Side-chain substitutions in a minibinder against an EthD domain-containing protein

An arginine on a loop lends its positive charge to a largely hydrophobic site on the target, an EthD domain-containing protein from Crucibulum laeve. The binder is a 64-residue minibinder with three helices. All structures and binding outcomes described here are computed predictions, and none comes from an experiment.

Target sequence: MPTTIIVLFKRRPGITNEEFINGCNTAVPQFQSMGVFNQGKITRFNKFHVSLEQAKQLSSLKPDVAASSFDAMVELEVNSIQEFIGNFDQSEYLEKVAGAQQKLIDPSSLQVMIGGYDVKFP

Starting binder sequence: SGAFEALENMPLPEKPSPETAIEAIFFYYAIVMAIKEGLYSPEDKARLERLAEKAREILERARQ

Predicted starting complex, target first:
Amino acid sequence: MPTTIIVLFKRRPGITNEEFINGCNTAVPQFQSMGVFNQGKITRFNKFHVSLEQAKQLSSLKPDVAASSFDAMVELEVNSIQEFIGNFDQSEYLEKVAGAQQKLIDPSSLQVMIGGYDVKFP
Amino acid sequence: SGAFEALENMPLPEKPSPETAIEAIFFYYAIVMAIKEGLYSPEDKARLERLAEKAREILERARQ
Repeated sequence: MPTTIIVLFKRRPGITNEEFINGCNTAVPQFQSMGVFNQGKITRFNKFHVSLEQAKQLSSLKPDVAASSFDAMVELEVNSIQEFIGNFDQSEYLEKVAGAQQKLIDPSSLQVMIGGYDVKFP
Repeated sequence: SGAFEALENMPLPEKPSPETAIEAIFFYYAIVMAIKEGLYSPEDKARLERLAEKAREILERARQ
């Protein structure tokens, strides 16, 4: 069964949601150039951004529902956690990806979830 | 901060689980970015450097 890694984070204070989304999009090809991608160790990569407009609409309709405090989620699917760990090069990440992201993400907000999808309805 | 406190409070495992190793990958990134961007008091720099070493060591042990 494939494993899904989910990384949640907030944008840095003082940047707009548009600046955050655009900056994160700049980092995508740099991340995809990493060895862990080129060696096929990541089988699915998705990026989710909270829509401030839709969150506001939800709050208006359901004021009792708390919106998530995170601004984005990155989702990675891997067939082998051990091969992912062995092929994820932190120096490569820092060199290729971190510079594009360094003014966008609140580093202390980062949380990780690890699990799997149980698909009930496509 | 959540990611830094979680790593700081975790005992250094002799044989890290794969899940712990994945967390250490992303926590290492967050710590190094905080150091690079100066998001710390001078006292916190040494703490952050120690946390980065801890994350790196967890990854080293997980790859064995």

In the starting model, the binder's second helix lies across the site. Its early turns meet target residues such as Ile81, Phe84 and Ile85, and its far end reaches the target's Pro107 and that arginine, Arg12. The first and third helices touch the flanks. Each mutant is made from, and compared with, the working design, meaning the best binder so far.

The first mutant carries F4V, in the binder's first helix, where Phe4 rests against target Ser108. It is predicted to bind worse. Valine only grazes Ser108, and binder Ile22 and Ile25 lose touch with target Ile81 and Phe84, respectively. The shorter side chain probably cannot span the gap that the ring fills.

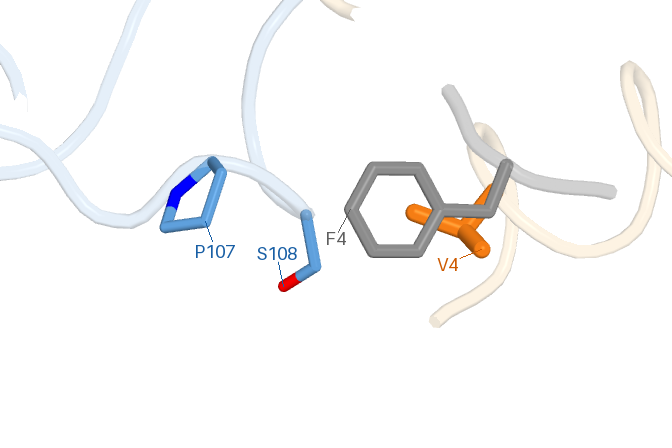
F4V beside target Pro107 and Ser108, with the old side chain in gray, the new one in orange and target residues in blue. In every panel, a dashed line is a polar contact in that particular model; only those that persist from model to model count as bonds in the text.

A30G removes the methyl group that binder Ala30, midway along the second helix, sets against target Pro107 and Leu110. A weaker binder is expected, and the mutant cannot be placed on the target with confidence. Glycine offers no side chain for packing and tends to destabilize helices, so either effect could be responsible.

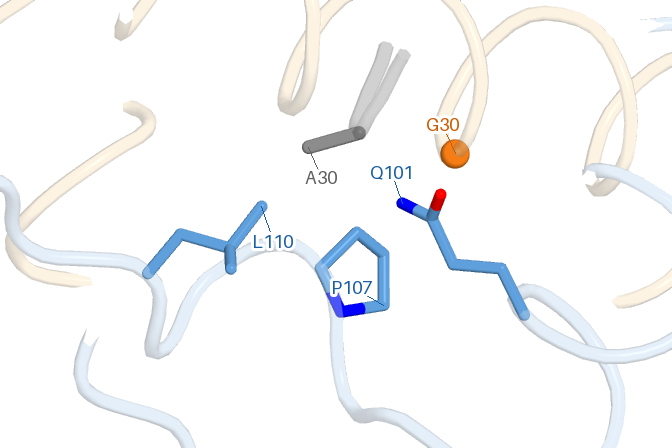
A30G with target Gln101, Pro107 and Leu110.

One turn further on, binder Met33 lies against target Ala98 and Gln102. The substitution M33H is predicted to be harmful. Histidine keeps these neighbors and adds target Gly99, but binder Ile22 parts from target Ile81 and Ile85, and binder Phe4 from target Ser108. A rigid, polar ring may fit less readily than flexible methionine and shift the whole binder.

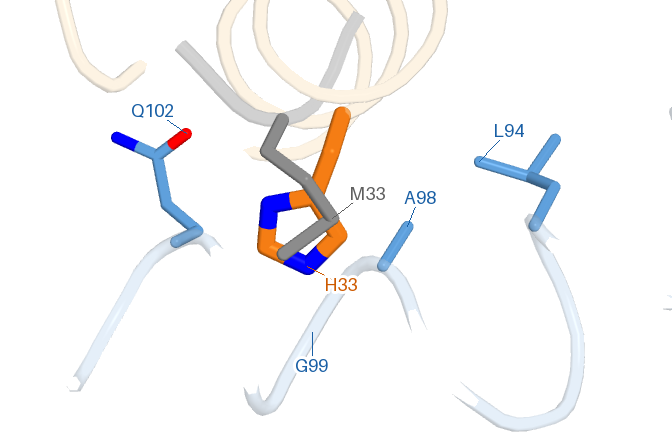
M33H near target Leu94, Ala98, Gly99 and Gln102, with the old binder laid onto the new pose.

The next mutant combines I22P and F27A in the second helix. Binder Ile22 sits among target Ile5, Ile81, Phe84, Ile85 and Ile114, while binder Phe27 touches target Leu110. The pair is predicted to bind far worse, and no reliable pose emerges. Proline lacks the amide hydrogen that a helix needs, and alanine gives up an aromatic surface, but their shares of the loss cannot be separated.

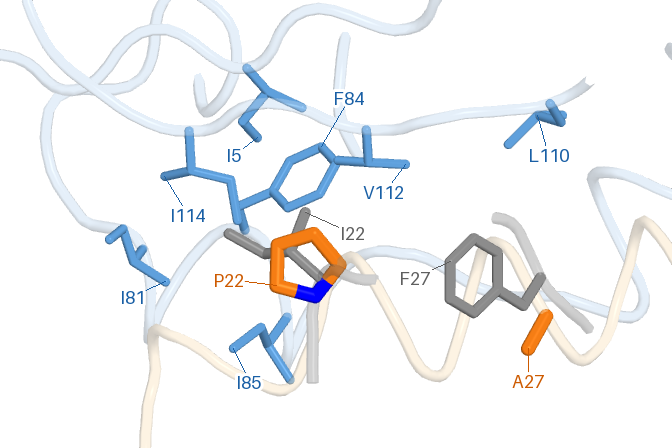
I22P and F27A, laid onto the earlier design's pose, with target Ile5, Ile81, Phe84, Ile85, Leu110, Val112 and Ile114.

K36E reverses the charge of binder Lys36, which lies late in the second helix and only brushes target Gln102. This mutant is predicted to bind better and becomes the working design. Glu36 has no persistent partner on the target, although binder Met33 now reaches target Ile105. A negative charge may suit the region around target Arg12 and Lys103, but no direct contact confirms this.

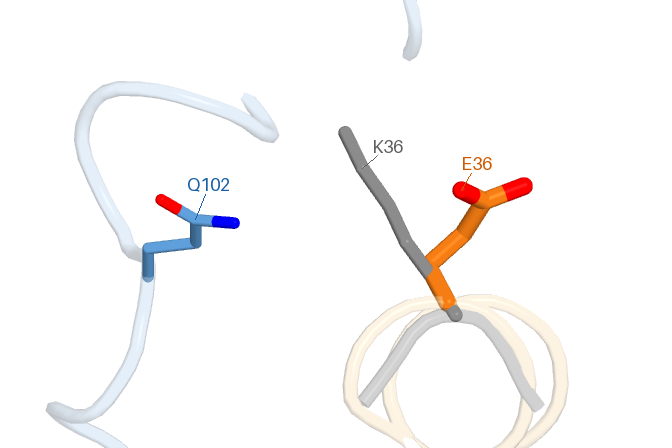
K36E beside target Gln102.

I25L exchanges one isomer for another where binder Ile25, in the second helix, meets target Phe84, Ile85 and Phe88. Predicted binding is about the same, and the substitution is not kept. Leucine holds both phenylalanines but misses Ile85, and binder Leu59 leaves target Gln90. Similar size and hydrophobicity presumably make the exchange tolerable.

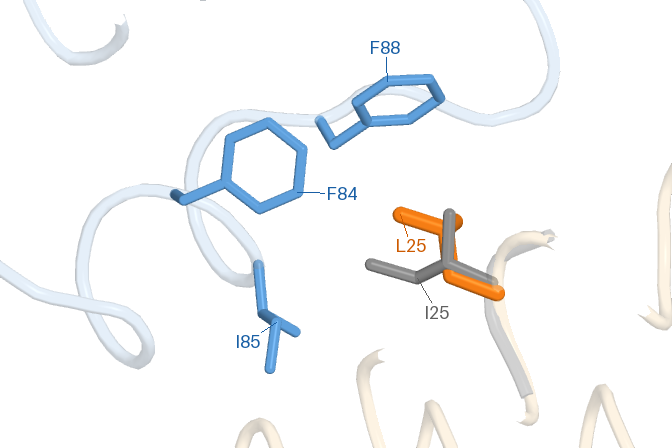
I25L with target Phe84, Ile85 and Phe88.

F4V and I25L are then made together, altering both the binder's contact with target Ser108 and its contact with target Phe84, Ile85 and Phe88. The result is expected to be a much weaker binder, and its position on the target is uncertain. Since I25L alone looks harmless, F4V is the likelier cause.

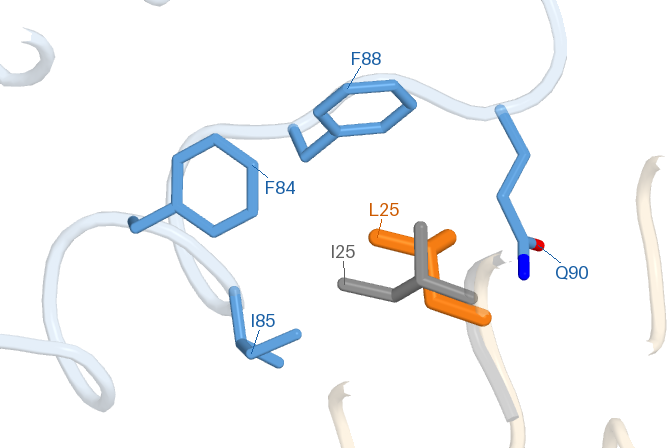
I25L in the F4V and I25L mutant, with target Phe84, Ile85, Phe88 and Gln90.

Binder Glu23, early in the second helix, leans on Val112 in a target strand. With E23L, the design is predicted to bind far worse. Leucine still touches Val112, yet binder Met33 loses target Ile105 and binder Leu39 loses target Pro107. The local contact does not explain this; the glutamate's charge or its preference for solvent may help orient the binder.

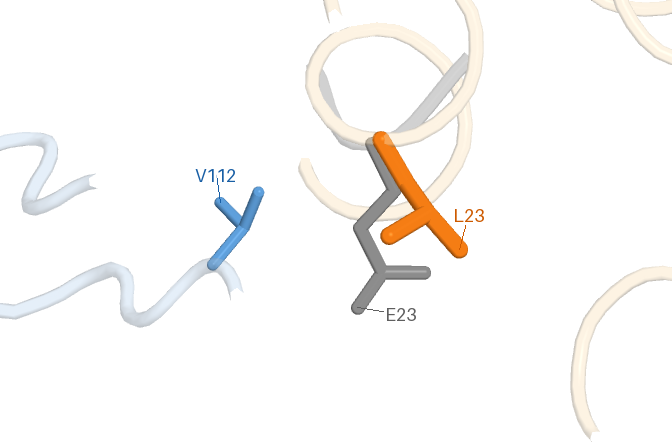
E23L beside target Val112.

I22H places histidine where binder Ile22 nestles among target Ile5, Ile81, Phe84, Ile85 and Ile114. The substitution is predicted to be very harmful and leaves no dependable pose. This hydrophobic pocket probably cannot satisfy the ring's polar nitrogens, and a flat ring is a poor match for the shape of isoleucine.

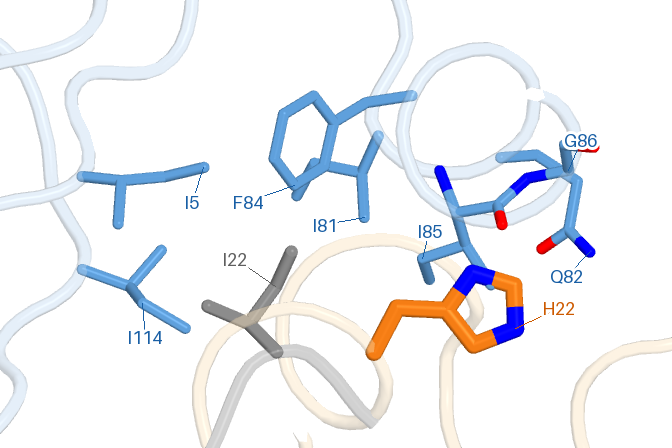
I22H, laid onto the earlier design's pose, among target residues including Ile5, Ile81, Phe84, Ile85 and Ile114.

F4V is now made alone in the design containing Glu36, again replacing the ring that touches target Ser108. Predicted binding is much worse. Valine makes no lasting target contact, binder Ala34 leaves target Pro107, and binder Glu37 loses its hydrogen bond to the backbone of target Lys103. Phe4 may therefore help seat the far end of the second helix.

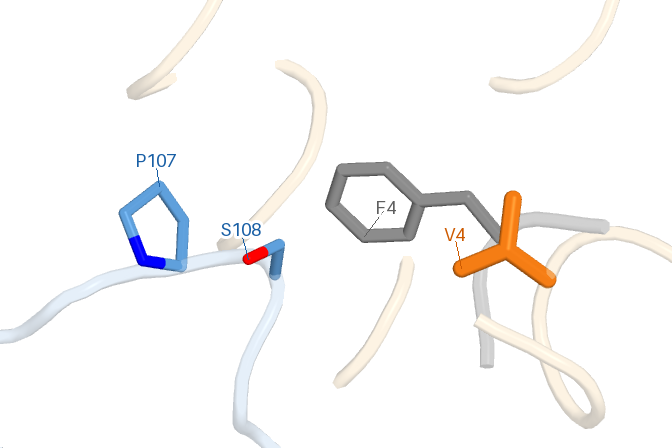
F4V with target Pro107 and Ser108.

Another mutant pairs F27L with Y29F. Binder Phe27 touches target Leu110, while binder Tyr29, in the current model, lies against target Phe88, Gln90, Tyr93 and Leu94 and hydrogen-bonds to the Gln90 backbone. A far weaker binder is expected. Leu27 scarcely reaches Leu110, Phe29 retains the packing without the hydrogen bond, and binder Glu37 loses target Gln102 and Lys103. Either substitution could contribute, judging from this mutant alone.

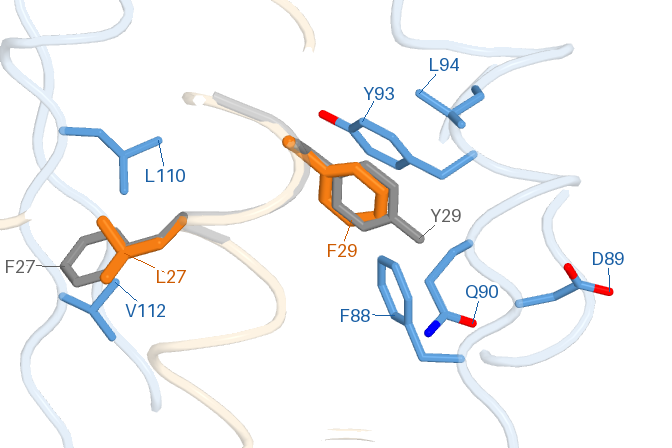
F27L and Y29F with target residues including Phe88, Gln90, Tyr93, Leu94, Leu110 and Val112.

A34Y puts a large ring in place of binder Ala34, which faces target Pro107 from the second helix. It is predicted to bind much worse. Tyrosine reaches both Pro107 and Ser108 of the target, but binder Phe4, Ala30 and Glu37 lose their respective contacts with target Ser108, Leu110 and Lys103. The added bulk probably props the two surfaces apart.

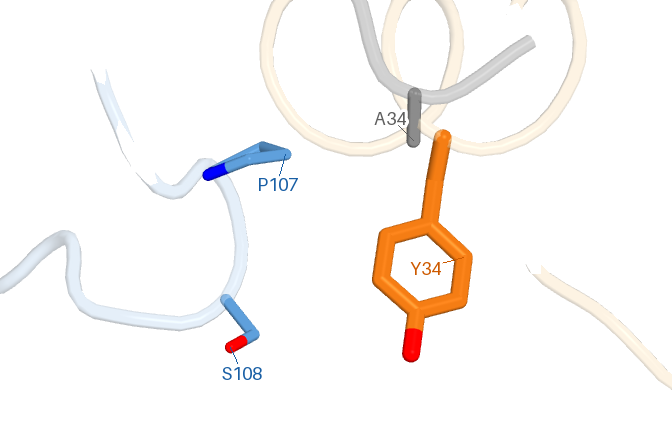
A34Y against target Pro107 and Ser108.

Y29F alone removes the hydroxyl from binder Tyr29, the neighbor of target Phe88, Gln90, Tyr93 and Leu94. It is predicted to be harmless, with no clear gain, and the working design is unchanged. The ring keeps the same neighbors, so the hydrogen bond to the target's Gln90 backbone seems dispensable. This points to F27L, alone or in combination, as the source of the earlier pair's loss.

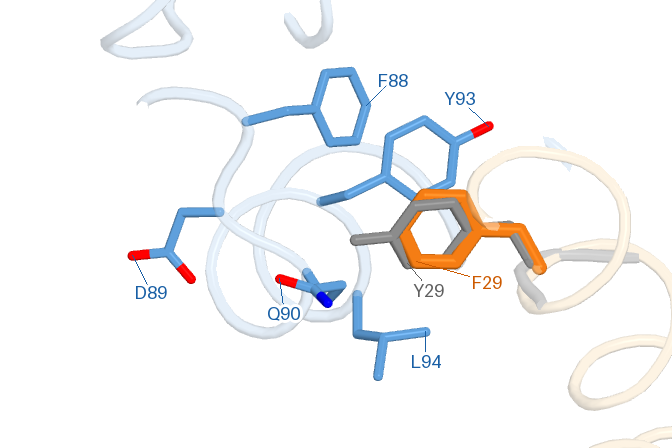
Y29F with target Phe88, Asp89, Gln90, Tyr93 and Leu94.

I25F and L59K alter binder Ile25, next to target Phe84, Ile85 and Phe88, and binder Leu59, which touches target Gln90 from the third helix. Together they are predicted to be very harmful, and the complex has no trustworthy pose. Phenylalanine may crowd the target's rings, or lysine may disturb packing between the binder's helices; neither is tested separately.

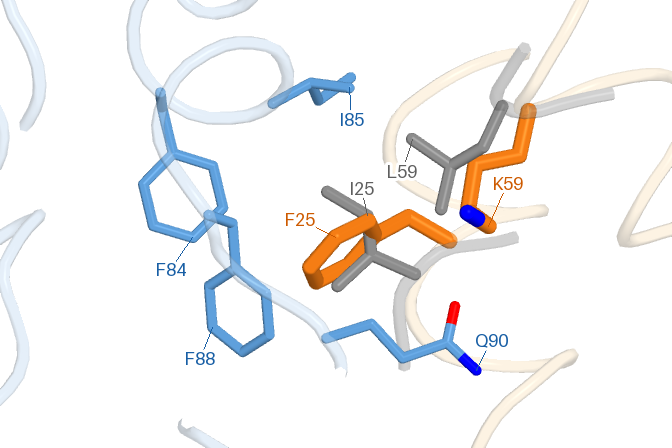
I25F and L59K with target Phe84, Ile85, Phe88 and Gln90.

I25L and Y29F are combined on adjacent helical turns, where binder Ile25 and Tyr29 share target Phe88 within the patch running from Phe84 to Leu94. The mutant is expected to be a stronger binder, and both substitutions enter the working design. Leu25 now touches target Phe84, Ile85, Phe88 and Gln90, while Phe29 keeps the tyrosine's packing partners. Neither is predicted to help alone, so the gain appears cooperative. Perhaps losing the hydrogen bond lets the two side chains settle together.

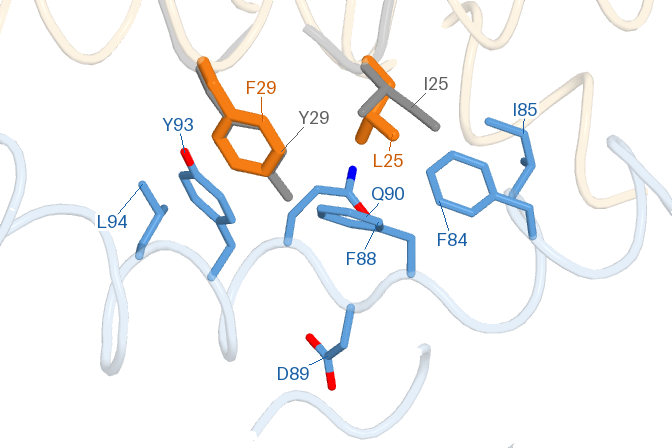
I25L and Y29F with target residues including Phe84, Ile85, Phe88, Gln90, Tyr93 and Leu94.

E23L is made in this new background, where binder Glu23 still lies against target Val112. The design is predicted to bind far worse. This time leucine has no stable target contact, and binder Phe4, Ala30 and Glu37 lose target Ser108, Leu110 and Lys103, respectively. In both backgrounds the disturbance is distant, consistent with an indirect role for the glutamate.

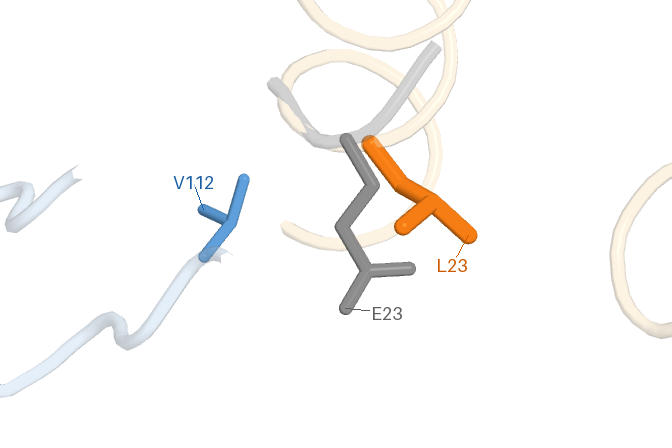
E23L with target Val112.

I31A shortens binder Ile31, a residue of the second helix with no regular target contact. The substitution is predicted to be helpful and is carried forward. Ala31 also stays clear of the target, but binder Ala3 now meets target Ser108 and Leu110 and forms a backbone-to-backbone hydrogen bond with Ser108. Binder Phe27 leaves target Leu110, and binder Ala34 eases away from target Pro107. Removing bulk may let the first helix move closer to the site.

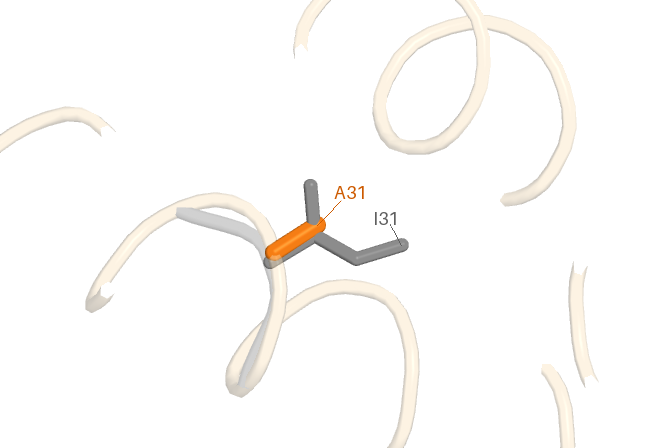
I31A, with no target residue close enough to be drawn.

V32M lengthens binder Val32, which only skims target Leu94 from the second helix. Binding is predicted to be essentially unchanged, so valine stays. Methionine does pack against Leu94, and the binder's third helix adds contacts with target Ile85 and Gln82. These may be too peripheral to matter, or may be offset by the cost of ordering a flexible side chain.

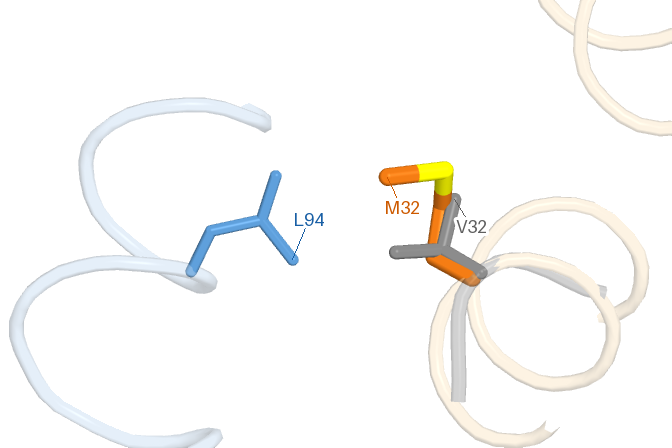
V32M beside target Leu94.

A34L enlarges binder Ala34, by now only lightly in contact with target Pro107. The mutant is expected to be a much weaker binder. Leucine packs against Pro107, but binder Ala3 loses its hydrogen bond to target Ser108 and its packing with Ser108 and Leu110. As with tyrosine, a larger residue here seems to displace the first helix.

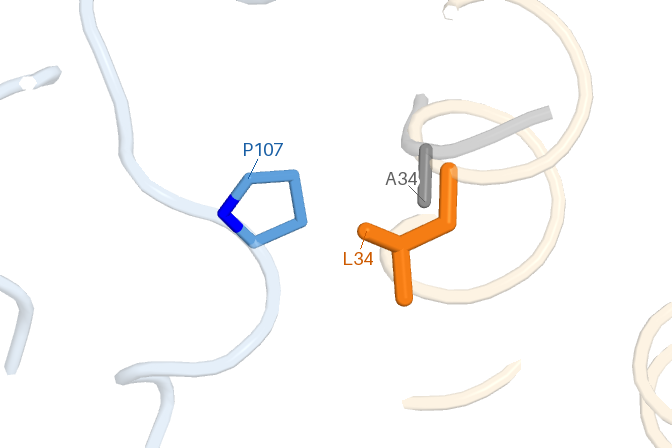
A34L against target Pro107.

The best design overall carries I25L, Y29F, I31A and K36E. It is predicted to bind far better than the starting design, and its interface is modelled with confidence.

Final binder sequence: SGAFEALENMPLPEKPSPETAIEALFFYFAAVMAIEEGLYSPEDKARLERLAEKAREILERARQ

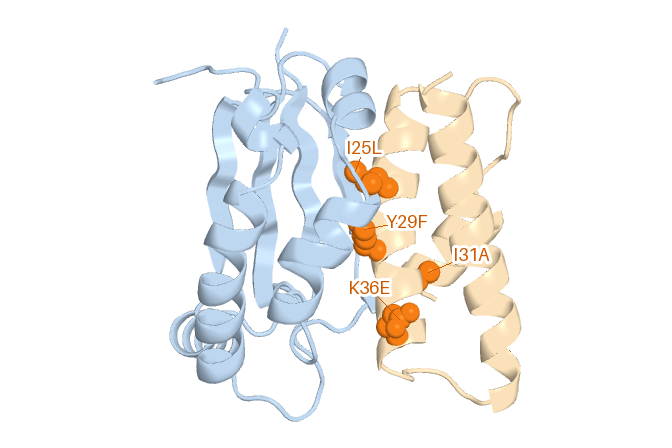
The final complex, with the target in pale blue, the binder in pale orange and side chains that differ from the start as orange spheres.

For this target, the predictions favor a helix with closely fitted hydrophobic side chains. Binder position 22 suits isoleucine in the pocket formed by target Ile5, Ile81, Phe84, Ile85 and Ile114. Leu25 and Phe29 work best as a pair over the target's Phe84 to Leu94 patch. Binder Phe4 is favored beside target Pro107 and Ser108, flexible Met33 near target Ile105 and Pro107, and small alanines at positions 30 and 34 facing target Pro107. Binder Phe26 and Phe27 cover target Val112, though neither is varied alone.

The modelled polar anchors, also untested by substitution, are binder Glu37, which forms a salt bridge with target Arg12 and a hydrogen bond to the Lys103 backbone, and binder Arg63, which hydrogen-bonds to target Gln90 and the backbones of Ile85 and Phe88. The predictions also favor glutamate at binder positions 23 and 36 and alanine at 31, apparently through indirect effects. They argue against valine at 4, histidine at 22 or 33, leucine at 23, glycine at 30 and bulky residues at 34, where a new local contact comes at the expense of the fit elsewhere.